# Designing a minibinder against 16S rRNA (guanine(966)-N(2))-methyltransferase RsmD

Target sequence: MLRIIAGKYRGRKIATGKHLTARPTMGVVREAIFNILSSRKPIYNLNVLDLFCGSGSFSFEALSRGAKHAFMVDSDYYNLQLPKKTAEDLDITNNITLVCCSADRLPRPISKCDIVFIDPPYNSGLVDSTLDGLALSGWLNDDALIILEIKKDEDFKYNKNFNVVLERTYGIAKIIVFVQQCD

Starting binder: SKYSVAVIIDYANSKVVFSVFNADGDQIDEEPYPMDNNKPDFKAKIEGDILTVISPDGKEYKYKLSEYKKR

Co-folded model of the target and the binder:
């Protein structure tokens, strides 16, 4: 069962599918990401882009902590029914936009975003194309933080558009934080 | 398919938007629809050159993607 950790909606349920292979570290990773954000970039009144959003746990955590809006992207239309339900339950549908598309082919930006979460299926091979697409997408404010979760031993290629500013391992997960290069 | 589509559910403006892309990643069109009674459950599929949009009431809308202009 997924619950919001902190903020306005602390303790509220996040809707999940029938199949939830809950990793023991899911809450730990989400808490670690938001601890990283608290030291680097206040969330209040910022726009969030959530790629491979699934249940939307990162988006709803950000909204609970004062984010302005979450643009929640998943290529599976049925996955997006989960964040729809959670947003309805919390009465915050006006603070989300659902986008059904591949993460490497985003539509023209609706709004620029300050924080990007990227949580692809482990070892999916989607990281490289996602970062390439994101760099060209127009969705990033100049000072955006991009937060990638992968499996700790997963490889992805160097991307000239992004600089790594932090890398941390939490169990089987690795968190990598990027900023845009040459801003 | 050499085309793809993004479906955007924009609750704040009560609309659903379909953004269509060619193989190069250029957005070549978008088709806005007003949400009816806050029912954003539109479905979309691409079969070859045809985008089919299915509204919540079961109506189908078909678009020939080769006729769209780059935007």
């Amino acid at each position: 069962m997924l619950r919001i950790i902190a903020g306005k909606y602390r303790g509220r349920k996040i809707a999940t599918g029938k199949h939830l292979t809950a990793r023991p570290t899911m809450g730990v990773v989400r808490e670690a990401i938001f601890n990283i954000l608290s030291s680097r970039k206040p969330i209040y009144n910022l726009n969030v882009l959530d790629l491979f959003c699934g249940s939307g746990s990162f988006s709803f955590e950000a909204l609970s902590r004062g984010a302005k809006h979450a643009f929640m992207v998943d290529s599976d239309y049925y996955n997006l029914q989960l964040p729809k339900k959670t947003a309805e339950d919390l009465d915050i549908t006006n603070n989300i936009t659902l986008v059904c598309c591949s993460a490497d082919r985003l539509p023209r930006p609706i709004s620029k975003c300050d924080i990007v979460f990227i949580d692809p299926p482990y070892n999916s091979g989607l990281v490289d194309s996602t970062l390439d697409g994101l760099a060209l997408s127009g969705w990033l404010n100049d000072d955006a933080l991009i937060i990638l979760e992968i499996k700790k031993d997963e490889d992805f290629k160097y991307n000239k558009n992004f600089n790594v500013v932090l890398e941390r391992t939490y169990g089987i997960a690795k968190i990598i934080v990027f900023v845009q290069q040459c801003d | 398919s050499k085309y793809s589509v993004a479906v955007i559910i924009d609750y704040a403006n009560s609309k659903v938007v379909f953004s269509v892309f060619n193989a190069d990643g250029d957005q070549i069109d978008e088709e806005p629809y007003p949400m009816d009674n806050n029912k954003p459950d539109f479905k979309a599929k691409i079969e070859g050159d045809i985008l089919t949009v299915i509204s919540p009431d079961g109506k189908e809308y078909k678009y020939k993607l080769s006729e769209y202009k780059k935007r």

Nothing here is measured in a lab: all structures and effects on binding are a model's predictions.

## D10→L

Binder D10, in the first strand, only grazes target T97. The predicted consequence of D10→L is far weaker binding than the starting design, our baseline. The mutant cannot be placed confidently on the target, and so faint a contact does not explain the loss.

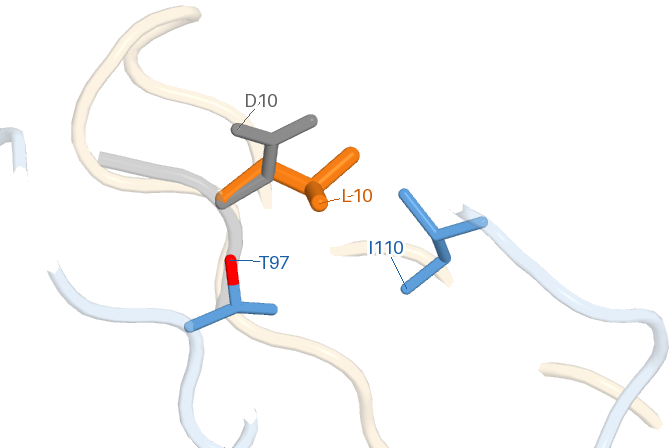
D10→L beside target T97 and I110, with the old side chain gray, the new one orange and target residues blue. In every panel, a dashed line is a polar contact in that particular model; the discussion ignores those that don't recur across predictions.

## K2→E/V7→A

Binder K2 has no lasting target contact, while V7 pairs its backbone with target C100. This mutant is predicted to bind more weakly than the baseline, and no reliable complex emerges. Alanine may support strand pairing less well, though the charge reversal could also matter.

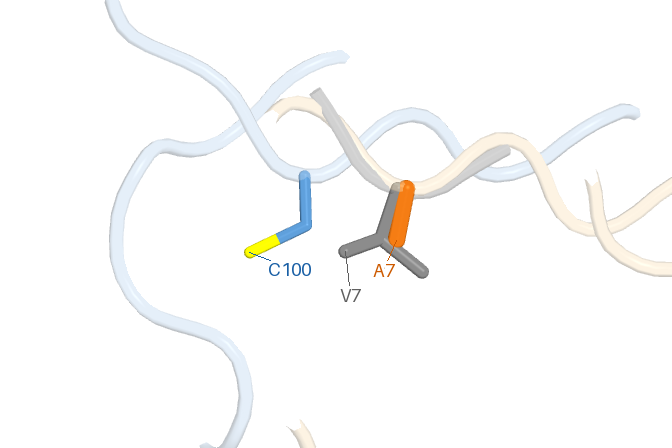
V7→A beside target C100.

## V7→L/D41→P

Binder V7 pairs with target C100, and binder D41 hydrogen-bonds to target Y77 and forms a salt bridge with K84. V7→L/D41→P likely leaves complex formation unaffected. The pairing survives and both new side chains rest against Y77, perhaps offsetting the lost polar bonds and some lost packing elsewhere.

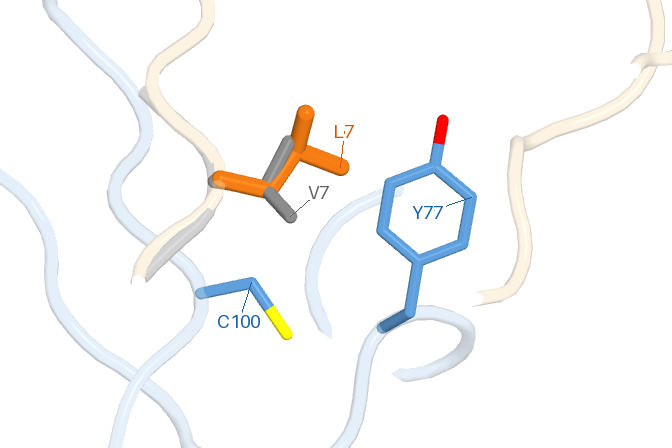
V7→L with target Y77 and C100.

## S19→W/Q27→D

Binder S19 brushes target P107, while binder Q27 lies against target R108 and hydrogen-bonds to its backbone. The modelled consequence is weakened binding. Tryptophan covers target P107, R108 and I110, and aspartate forms a salt bridge with R108. However, binder I8 loses P107, so the bulky ring may displace useful packing.

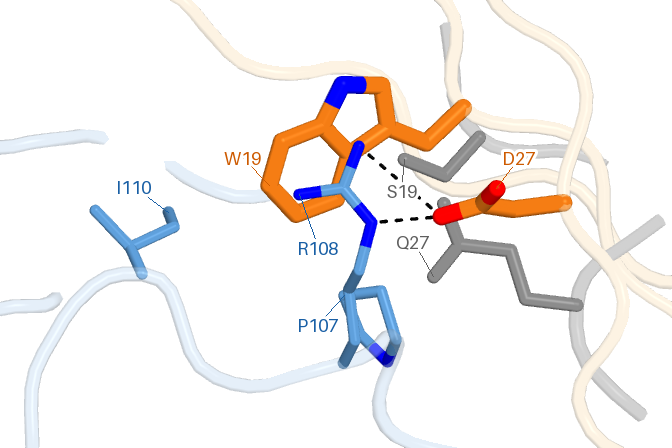
S19→W and Q27→D with target P107, R108 and I110.

## I9→V/F21→H

Binder I9 meets target L98 through backbone pairing and packing, and binder F21 rests on target R105 and P107. This mutant is expected to bind about as strongly as the baseline. Valine keeps both L98 interactions. Histidine keeps P107 and hydrogen-bonds to the target's L106 backbone, plausibly an even trade for R105.

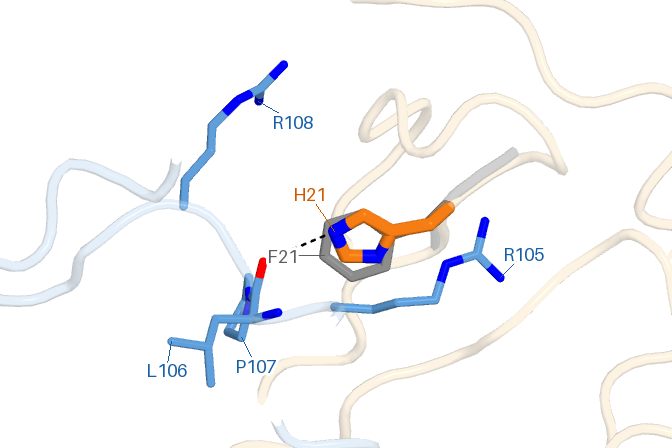
F21→H beside target residues R105 to R108.

## S4→Y/F21→L

Binder S4 hydrogen-bonds to target R105, which binder F21 touches along with P107. S4→Y/F21→L likely makes little difference to complex formation. Leucine loses steady contact, but tyrosine leans on R105 and binder Q27 reaches P107, which may compensate.

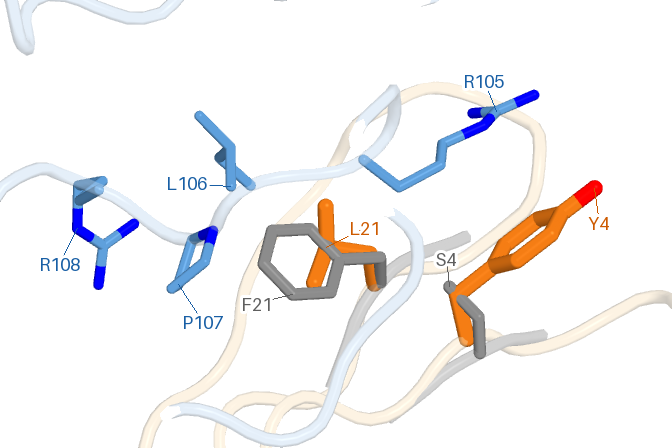
S4→Y and F21→L beside target residues R105 to R108.

## F21→R/Q27→D

Binder F21 covers target R105 and P107, and binder Q27 holds target R108. The computed consequence is preserved binding. Arginine touches P107 and hydrogen-bonds to the target's L106 backbone, while aspartate swaps a hydrogen bond to R108 for a salt bridge. This target loop seems to accept varied partners.

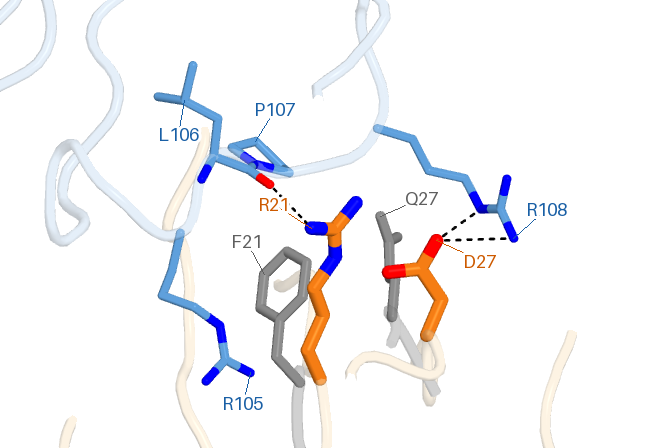
F21→R and Q27→D beside target residues R105 to R108.

## V7→M

Binder V7 engages the target only through backbone pairing with C100. With methionine here, the binder is predicted to bind far more strongly than the baseline. The pairing stays, and the longer side chain reaches target Y77, although binder K43 loses that ring and binder A6 loses target P107.

Flexible, sulfur-containing methionine often fits well against aromatic rings, which probably explains the gain. Leucine also reaches Y77, but its branched shape or the accompanying D41→P may limit the benefit. V7→M joins the baseline.

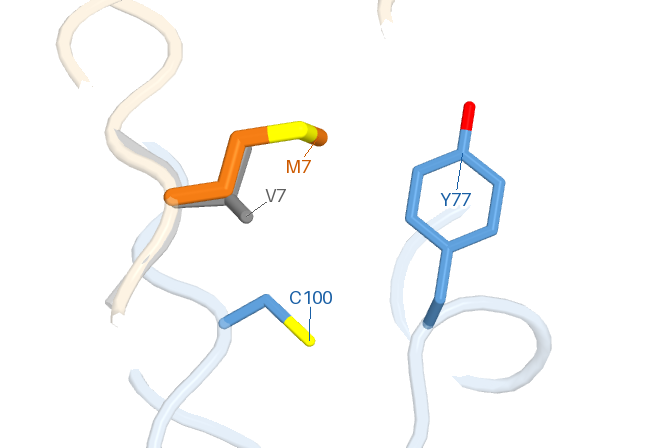
V7→M with target Y77 and C100.

## K15→R/D29→F

Binder K15 and D29, in the second and third strands, make no consistent target contact. K15→R/D29→F likely favors complex formation. Neither new residue engages the target either. Elsewhere, binder A6 regains target P107 and binder Q27 loses a hydrogen bond to target R108, which leaves the gain unexplained. Both edits carry forward.

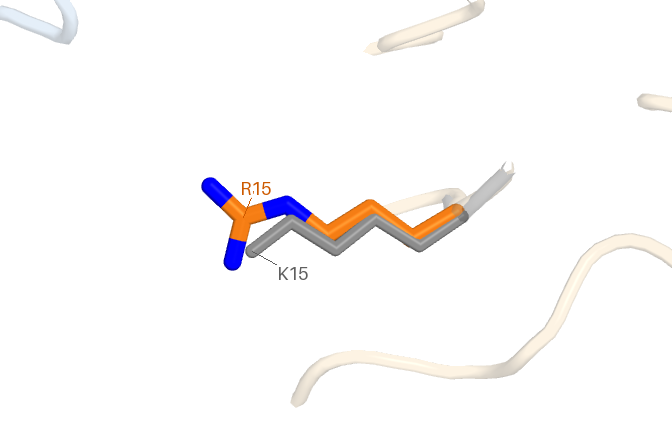
K15→R, with no target residue near enough to draw.

## S4→K/P34→S

Binder S4 hydrogen-bonds to target R105, while binder P34, in the third strand, has no regular target partner. The predicted consequence is essentially unchanged binding. Neither replacement holds the target, though binder D41 regains its salt bridge with target K84. The serine's bond appears dispensable.

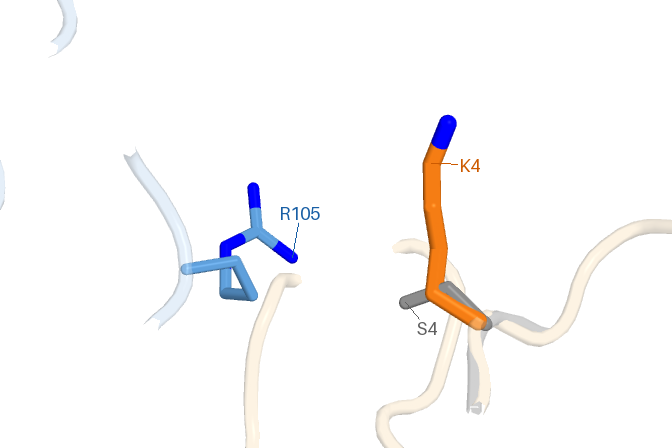
S4→K beside target R105.

## Y11→I

Binder Y11 extends from a loop onto target T93, I96 and L98. This mutant is modelled as binding far more weakly than the baseline. Isoleucine keeps T93 and I96 but misses L98. A short, branched side chain probably cannot replace the broad ring on this largely nonpolar patch.

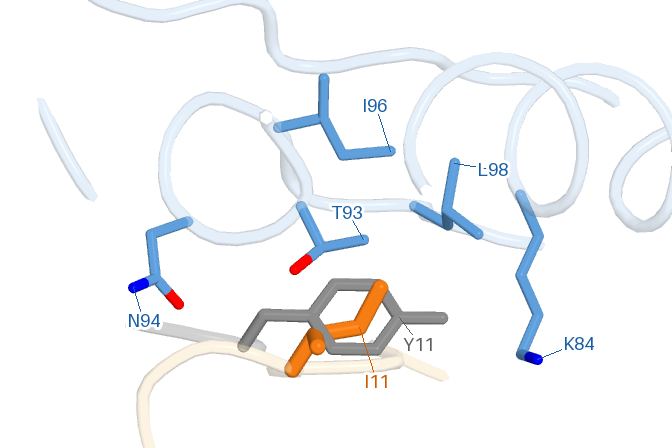
Y11→I with target K84, T93, N94, I96 and L98.

## V20→A/R71→Q

Binder V20, in the second strand, has no lasting target contact, and the binder's terminal R71 sits close to target R108. V20→A/R71→Q likely promotes complex formation. Glutamine settles against R108 and alanine stays out of contact. Binder F21 also gains target L106, while binder D41 loses its hydrogen bond to target Y77.

Relieving repulsion between two arginines is a plausible reason, though neither edit is tested alone. Both enter the baseline.

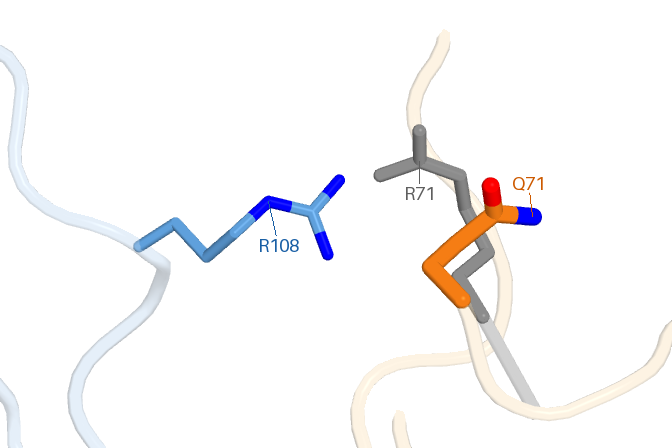
R71→Q beside target R108.

## I8→A/A12→T

Binder I8 nestles against target V99 and P107, and binder A12 skims target N94. The expected consequence is weakened binding. Threonine hydrogen-bonds to the N94 backbone, but the new alanine only grazes target L98, V99 and I110. The lost hydrophobic packing may outweigh the added bond.

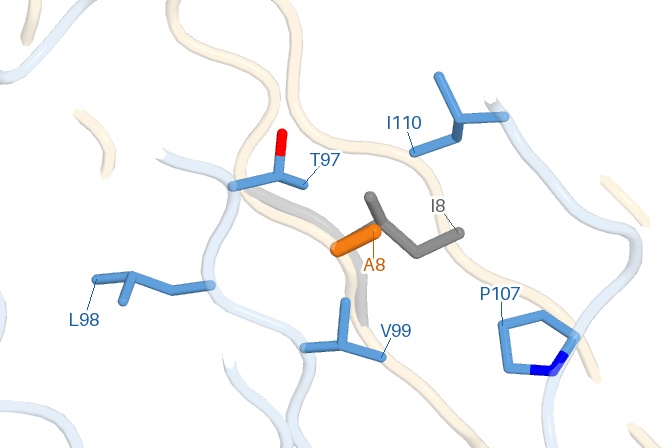
I8→A with target T97, L98, V99, P107 and I110.

## S4→D/D10→L

Binder S4 hydrogen-bonds to target R105, and binder D10 lightly meets target T97 and I110. This mutant is predicted to bind much more weakly than the baseline. Neither replacement keeps a stable contact. D10→L is the likelier cause, given its earlier result alone and the tolerance of other edits at position 4.

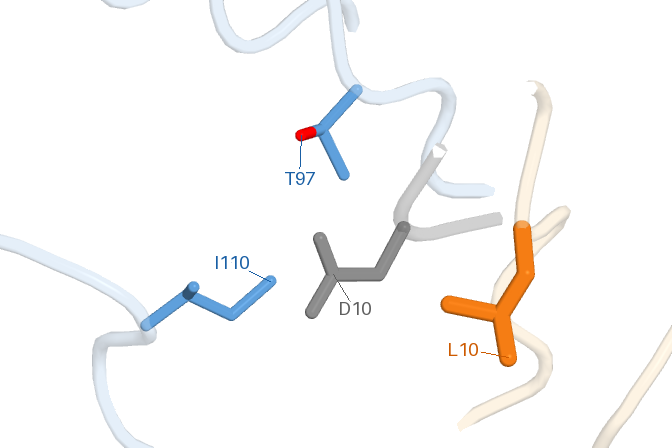
D10→L beside target T97 and I110.

## S19→E

Binder S19, in the second strand, just reaches target P107. S19→E likely disfavors complex formation by a wide margin. Glutamate brushes target P107 and R108 without forming a salt bridge. Binder F21 loses target L106, and binder Q27 shifts its hydrogen bond off the R108 backbone. As with tryptophan, a larger residue may disturb its neighbors.

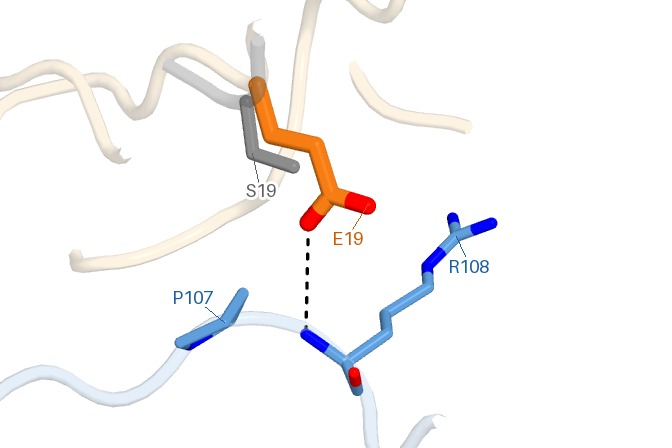
S19→E with target P107 and R108.

## D41→A

In the current baseline, binder D41 makes only glancing contact with target Y77. The computed consequence of D41→A is preserved binding. Alanine touches Y77 just as lightly, suggesting that this loop position has little need for its charge.

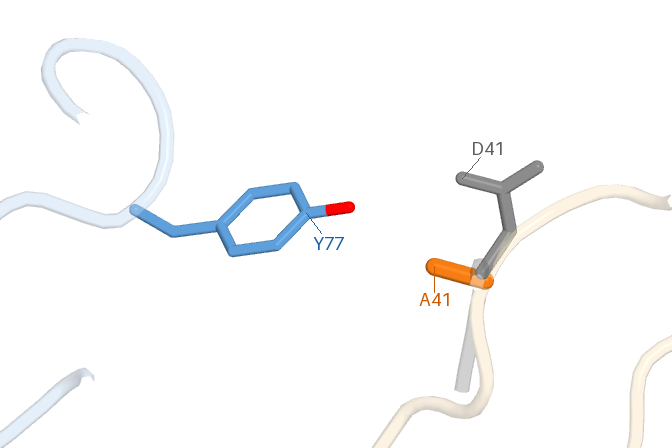
D41→A beside target Y77.

## A12→D

Binder A12 sits in a loop at the edge of target N94. This mutant is expected to bind far more weakly than the baseline. Aspartate only skims target H69 and N94, so the contacts offer little explanation. An unpartnered charge here may be costly to withdraw from water.

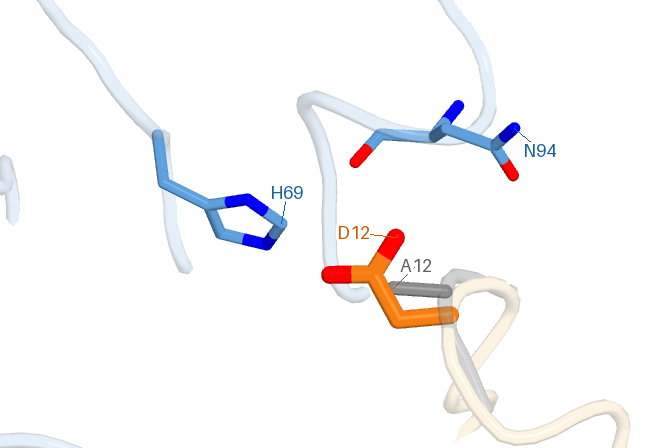
A12→D with target H69 and N94.

## Y11→I/Q27→W

Binder Y11 covers target T93, I96 and L98, while binder Q27 packs against target R108 and bonds to its backbone. Y11→I/Q27→W likely disfavors complex formation strongly. Isoleucine keeps the tyrosine's partners this time and adds target K84. Tryptophan lies on R108 without the hydrogen bond, and binder I8 loses target V99, though other contacts appear. Both mutants carrying Y11→I fare poorly, suggesting that the ring's fit matters more than merely reaching the same residues.

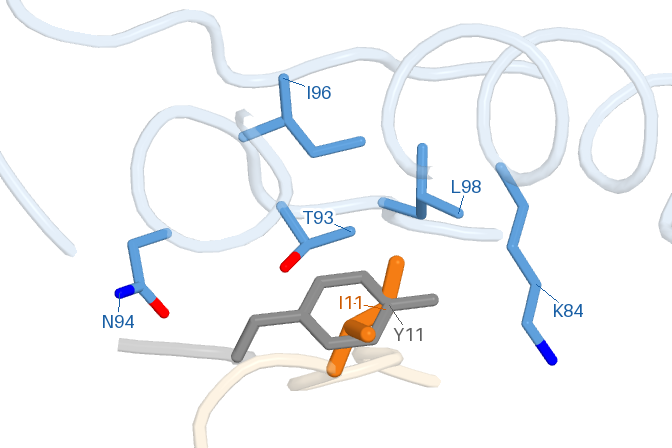
Y11→I among target K84, T93, N94, I96 and L98.

## V7→M/K15→R/V20→A/D29→F/R71→Q

The best design in the series combines these edits. Its interface is confidently modelled, and it is predicted to bind far more strongly than the start.

Final binder: SKYSVAMIIDYANSRVVFSAFNADGDQIFEEPYPMDNNKPDFKAKIEGDILTVISPDGKEYKYKLSEYKKQ

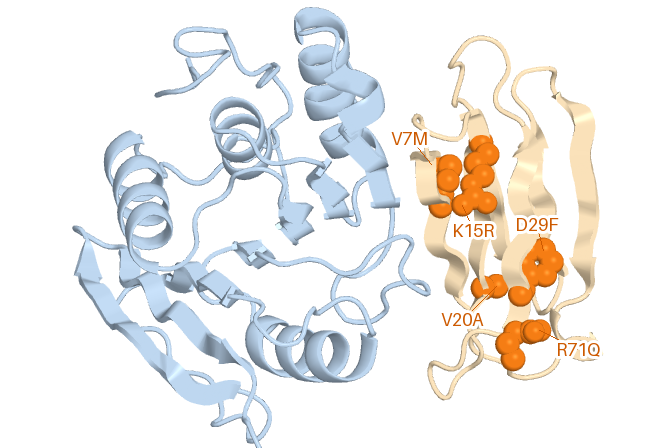
The whole final complex, with the target pale blue, the binder pale orange and side chains that differ from the start as orange spheres.

## What RsmD wants from a binder

The predictions favor a binder strand whose positions 7 and 9 pair with the backbone of target C100 and L98. Around that pairing, they favor methionine at 7 against target Y77, tyrosine at 11 across target T93, I96 and L98, and probably a sizable hydrophobic residue at 8 against target V99 and P107.

Facing the target's R105 to R108 loop, binder positions 4, 21 and 27 appear tolerant, while position 19 does best with small serine. Neutral glutamine at 71 looks preferable to arginine, though that evidence comes from paired edits.

The predictions also favor keeping binder D10 and A12, faint as their contacts are. The clearest things to avoid are leucine at 10, isoleucine at 11, aspartate at 12 and glutamate at 19.